The target is mitochondrial succinate dehydrogenase assembly factor 2 from Paramecium. Its binding site is a mostly helical surface that mixes acidic residues with exposed leucines, and the binder is a 126-residue nanobody.

Target sequence: MASKNFISKRVAEQFTKNIILPNRPKDLHSYQKMLMHRCTNLGMKELDIILGRWSQEFVPKMNYEELNQMESEILDLDTIDIYNLLLQVKVAEELKPLEQLKYVQEIRNYALKGLI

Starting binder: EVQLLESGGGEVQPGGSLRLSCAASGFTISTHYMSWYRQAPGKQREWVSTILTDGRTIYAESVKGRFTISRDNAKNTLYLQMSSLRAEDTAVYYCAALKLDPGRRISHNSNKLSYWGQGTLVTVKP

All structures and outcomes are computed, with nothing measured in a laboratory. Numbering is sequential along each chain and follows no antibody scheme.

Initially, binder Tyr33 lies against target Leu77 and Leu98, while binder Trp47, Leu52 and Ile58 cover target Pro97, Gln100 and Leu101. Binder Arg56 and Lys112 form salt bridges with target Glu73 and Asp81, respectively. Each variant is built from the best design so far, and only improvements are carried forward.

## Variant 1

Computationally, the binder carrying p.Thr53Leu, p.Arg105His and p.Lys112Tyr binds less favorably than the starting design. Binder Thr53 and Arg105 only graze the target, whereas Lys112 in CDR3 pairs with target Asp81. Losing that charge may contribute, but the variant has no reliable pose and the replacements cannot be separated.

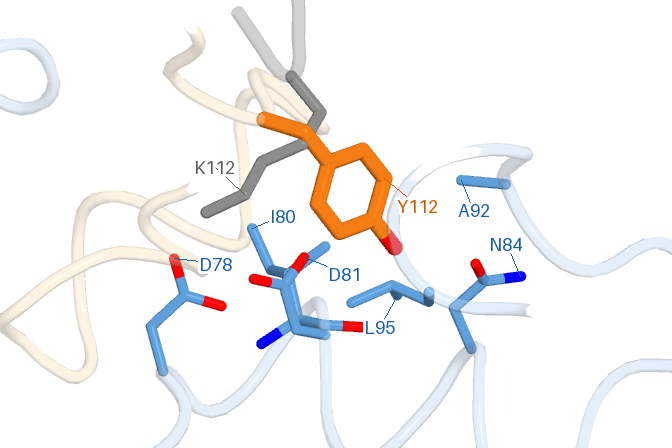
Replacement p.Lys112Tyr is overlaid on the earlier pose near target Asp81, with the old side chain gray, the new one orange and target residues blue. Here and below, any dashes link polar atoms that lie close in one sampled model; the text counts only contacts that most of the models share.

## Variant 2

The p.His108Glu, p.Asn109Val and p.Lys112Thr variant loses predicted affinity. Binder His108 and Asn109 originally brush target Ile80, and threonine cannot reproduce the Lys112 salt bridge. A more negative CDR3 may suit this acidic surface poorly, although no dependable complex emerges.

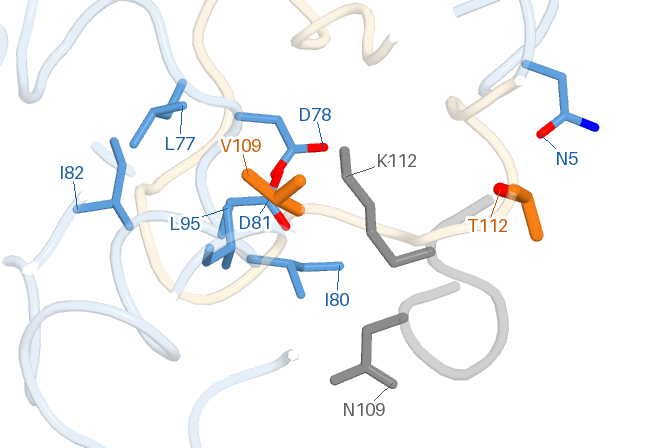
Replacements p.Lys112Thr and p.Asn109Val are overlaid on the earlier pose near target Ile80 and Asp81.

## Variant 3

If p.Leu98Pro is introduced, binding is expected to weaken. This CDR3 leucine lightly touches target Glu94 and Leu95, while the proline variant cannot be placed with confidence. Proline restricts the backbone and lacks an amide hydrogen, so it may distort the loop's base.

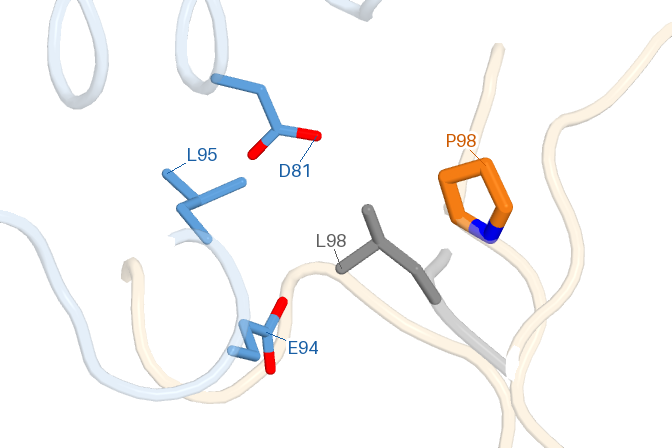
Replacement p.Leu98Pro is shown with target Glu94 and Leu95.

## Variant 4

The variant combining p.Leu52Ile, p.Arg56Lys and p.Ile58Leu is predicted to be affinity-lowering. In CDR2, Leu52 and Ile58 originally meet target Leu101, and Arg56 pairs with target Glu73. Charge and hydrophobicity are preserved, yet the pose becomes uncertain, suggesting that side-chain shape matters somewhere in this group.

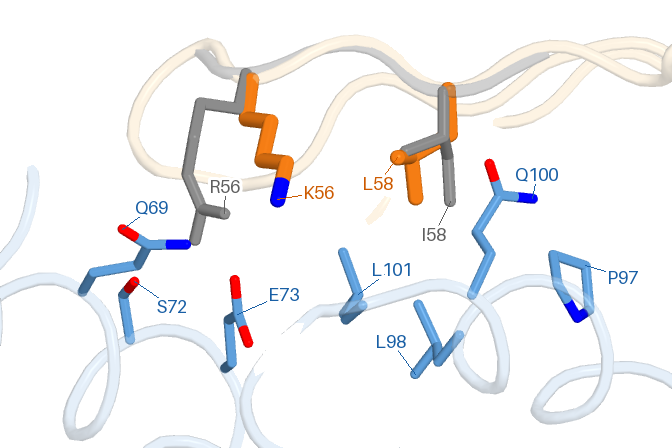
Replacements p.Ile58Leu and p.Arg56Lys are overlaid on the earlier pose near target Glu73, Pro97 and Leu101.

## Variant 5

Relative to the starting design, p.Arg104Tyr is likely detrimental to modelled binding. Arg104 in CDR3 has no stable target partner, and the tyrosine variant has no reliable pose, so contacts do not explain the loss.

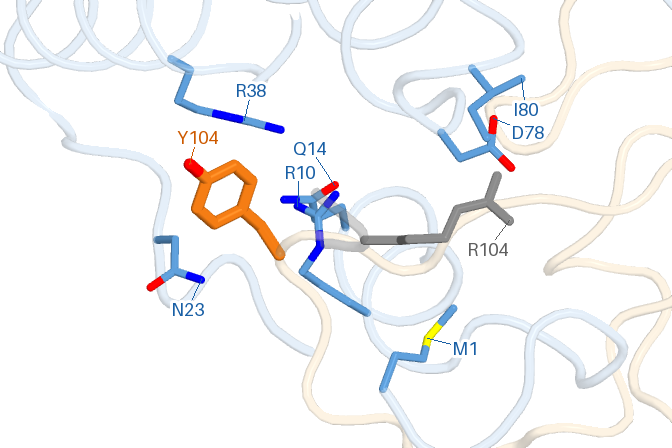
Replacement p.Arg104Tyr is overlaid on the earlier pose near target Arg38 and Asp78.

## Variant 6

Computationally, the binder carrying p.Gly103Lys binds comparably to the starting design. The CDR3 glycine makes no persistent contact, and in a shifted pose the lysine only skims target Arg38, Glu71, Leu75 and Asp76. These contacts apparently add little, and the replacement is not retained.

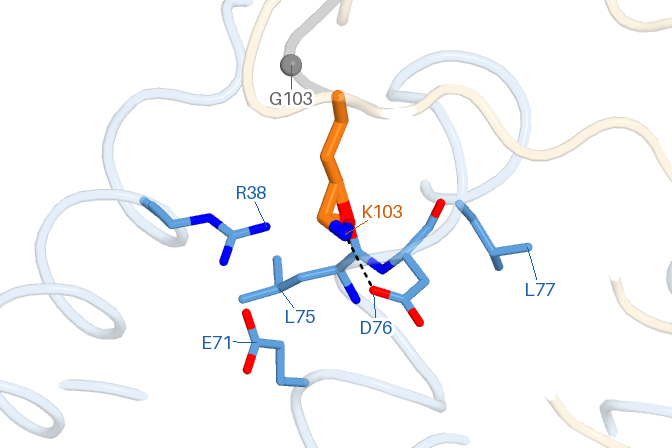
Replacement p.Gly103Lys is shown in the new pose with target Arg38, Glu71, Leu75 and Asp76.

## Variant 7

The p.Asp54Val, p.Pro102Gln and p.Arg105Asn variant loses predicted affinity. Asp54 in CDR2 hydrogen-bonds to target Ser72, which a valine side chain cannot do, while the two CDR3 residues originally make little contact. The missing bond is a plausible cause, but it is not isolated and the new pose is unresolved.

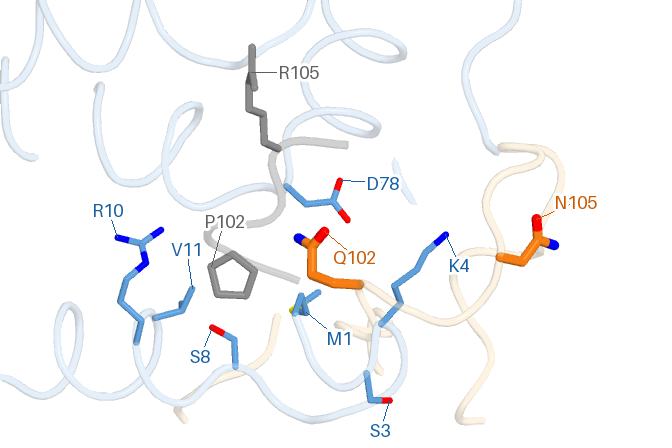
Replacements p.Pro102Gln and p.Arg105Asn are overlaid on the earlier pose near target Arg10 and Asp78.

## Variant 8

If p.Asp101Arg is introduced, binding is expected to improve greatly. The CDR3 aspartate sits against target Asp78, another negative residue. Arginine keeps that contact and adds a hydrogen bond to the backbone of target Leu75. Relief of acidic repulsion plausibly outweighs the approach to positively charged target Arg38.

The pose also shifts: binder Tyr37 and Leu98 settle against target Glu93 and Leu95, respectively, while binder Lys112 stops packing against target Asp81. This becomes the best design so far.

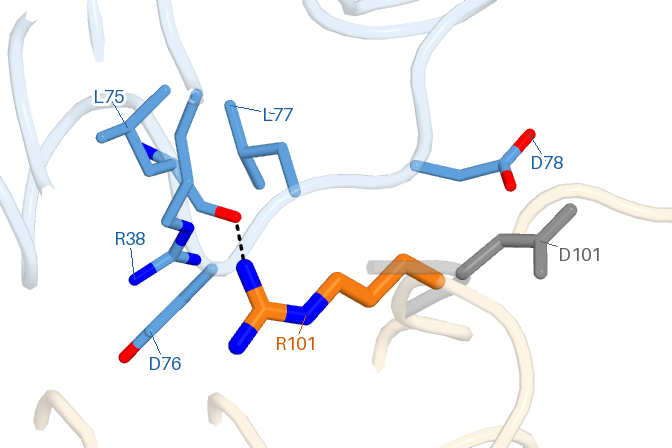
Replacement p.Asp101Arg is shown in the new pose with target Arg38, Leu75 and Asp78.

## Variant 9

Variant p.Asn111Gly is predicted to be affinity-preserving. The pose shifts, but neither residue at this CDR3 position steadily engages the target. The replacement is not adopted here.

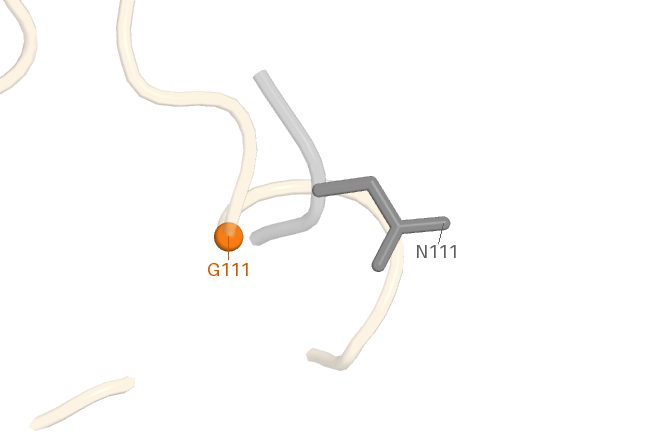
Replacement p.Asn111Gly is shown in the new pose, with no target residue close enough to draw.

## Variant 10

Relative to the best design so far, p.Ser114Asn is likely detrimental to modelled binding. Ser114 in CDR3 hydrogen-bonds to target Glu94, whereas asparagine makes no lasting contact. The binder moves, restoring the Lys112 salt bridge but losing packing at Tyr33, Tyr37 and Leu98. A small hydroxyl side chain appears to fit better beside this glutamate.

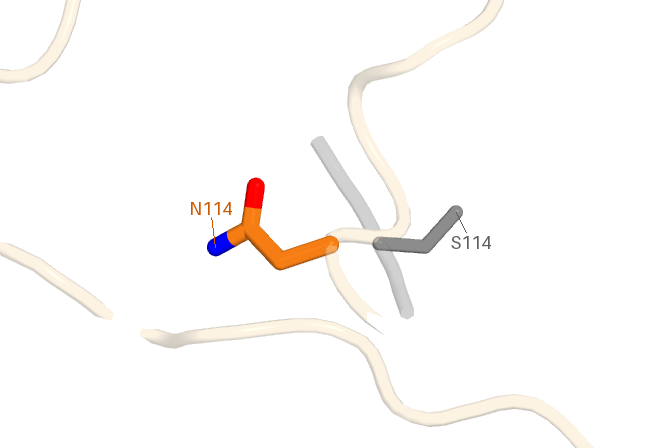
Replacement p.Ser114Asn is shown in the new pose, with no target residue close enough to draw.

## Variant 11

Computationally, the binder carrying p.Arg101Val, p.Arg104Phe and p.Arg105Lys binds far less favorably than the best design so far. Of these CDR3 residues, only Arg101 has substantial contacts, with target Leu75 and Asp78. Its removal is a reasonable suspect, but the aromatic at position 104 also echoes variant 5, and no trustworthy pose distinguishes the two explanations.

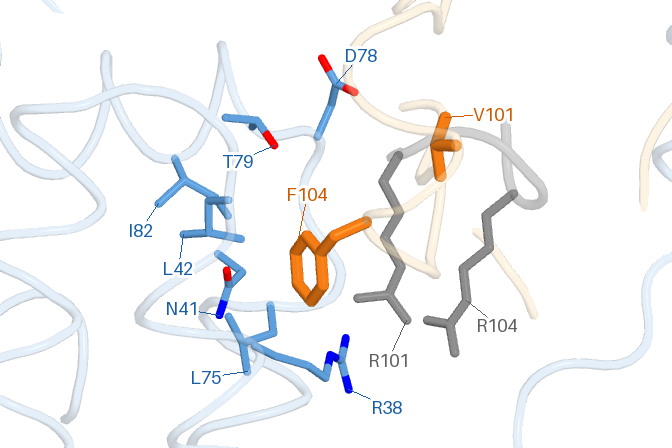
Replacements p.Arg104Phe and p.Arg101Val are overlaid on the earlier pose near target Arg38, Leu75 and Asp78.

## Variant 12

The p.Leu98Val variant loses predicted affinity. Leucine rests on target Leu95, whereas valine meets target Glu94 in a shifted pose. The shorter side chain seems to give up a hydrophobic match, which new contact between binder Trp116 and target Glu93 does not offset.

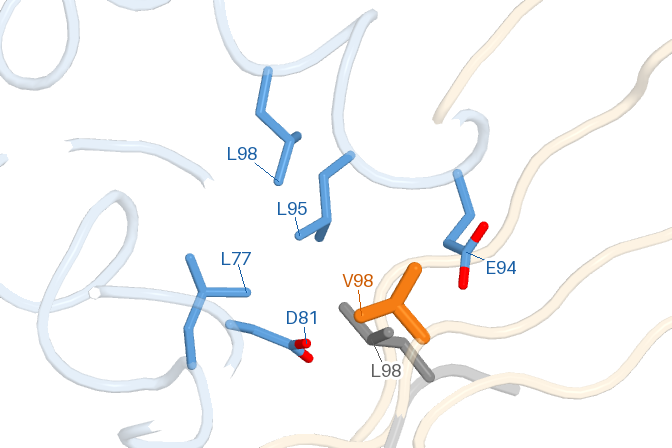
Replacement p.Leu98Val is shown with target Glu94 and Leu95.

## Variant 13

If p.Tyr33Trp, p.Leu98Arg and p.His108Thr are introduced, binding is expected to weaken greatly. Tyr33 in CDR1 contacts target Leu77 and Leu98 and hydrogen-bonds to the backbone of target Ser72. Binder Leu98 meets target Leu95, while His108 only grazes the target. Added bulk or charge beside these leucines could be disruptive, but no reliable complex is available to show this.

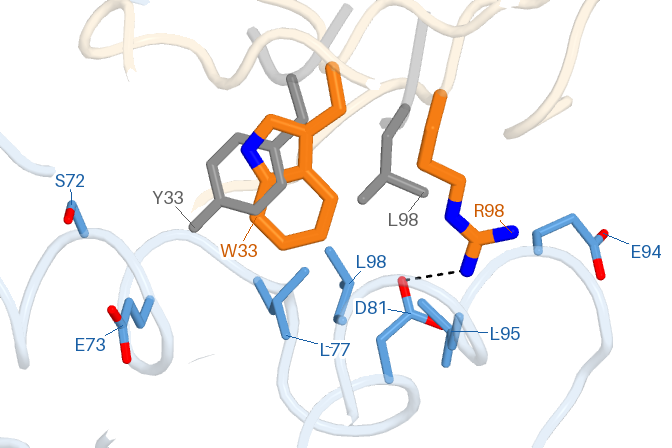
Replacements p.Tyr33Trp and p.Leu98Arg are shown with target Ser72, Leu77, Leu95 and Leu98.

## Variant 14

The variant combining p.Thr53Asn, p.Arg104Lys and p.His108Thr is predicted to be affinity-enhancing. Thr53 in CDR2 hydrogen-bonds to target Asp76, and asparagine, whose amide can both donate and accept, also reaches target Ser72. Binder position 104, previously unengaged, gains a backbone hydrogen bond to target Thr79, while position 108 loses a marginal contact.

Binder Leu113 and Trp116 gain packing against target Asp78 and Glu93, respectively, although binder Leu98 loses its packing against target Leu95. No single replacement can be credited, and all three are carried forward.

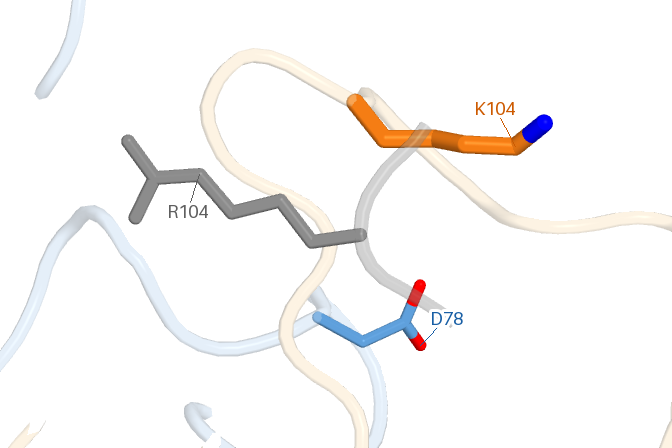
Replacement p.Arg104Lys is shown in the new pose with target Asp78.

## Variant 15

Relative to the best design so far, p.Asn111Gly is likely beneficial for modelled binding. Neither residue steadily contacts the target, but the pose shifts and binder Leu98 returns to target Leu95. Glycine may let CDR3 recover that contact, which would also fit its neutrality in variant 9, whose parent already has it. The replacement is retained.

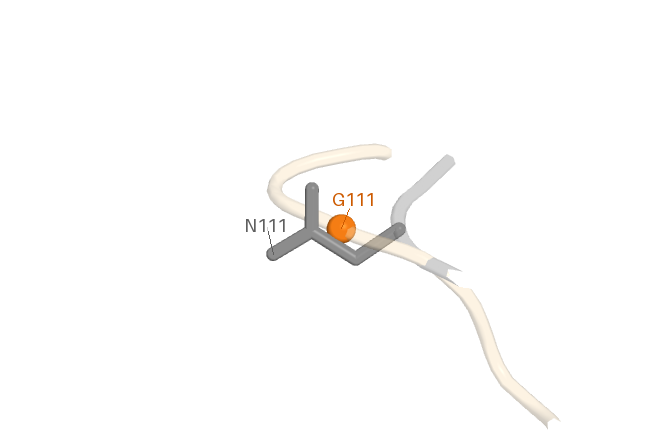
Replacement p.Asn111Gly is shown with no target residue close enough to draw.

## Final design

The best design overall carries p.Thr53Asn, p.Asp101Arg, p.Arg104Lys, p.His108Thr and p.Asn111Gly. Its predicted binding is far better than that of the start, and its interface is modelled with confidence.

Final binder: EVQLLESGGGEVQPGGSLRLSCAASGFTISTHYMSWYRQAPGKQREWVSTILNDGRTIYAESVKGRFTISRDNAKNTLYLQMSSLRAEDTAVYYCAALKLRPGKRISTNSGKLSYWGQGTLVTVKP

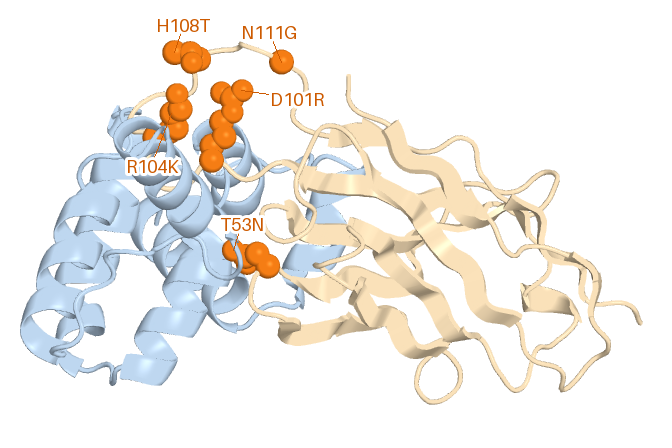
The final complex shows the target in pale blue and the binder in pale orange, with side chains that differ from the start as orange spheres.

The predictions favor hydrophobic contacts surrounded by polar partners for the target's acidic residues. Aromatic Tyr33 and Trp47 and aliphatic Leu52, Ile58, Leu98 and Leu100 of the binder cover the target's leucines and Pro97. Binder Asn53 and Asp54 hydrogen-bond to target Ser72, and Arg56 pairs with target Glu73. Framework Tyr37 and Arg45 engage target Glu93, while binder Ser114 and Trp116 hydrogen-bond to target Glu94.

The clearest single preference is arginine over aspartate at binder position 101, although its final contact is a backbone-to-backbone hydrogen bond with target Asp76. Glycine at 111 helps depending on context. In the binder, the predictions disfavor proline or valine at 98, asparagine at 114 and tyrosine at 104. Less directly, the combined replacements argue against enlarging Tyr33 or reshaping Leu52, Arg56 and Ile58, even conservatively.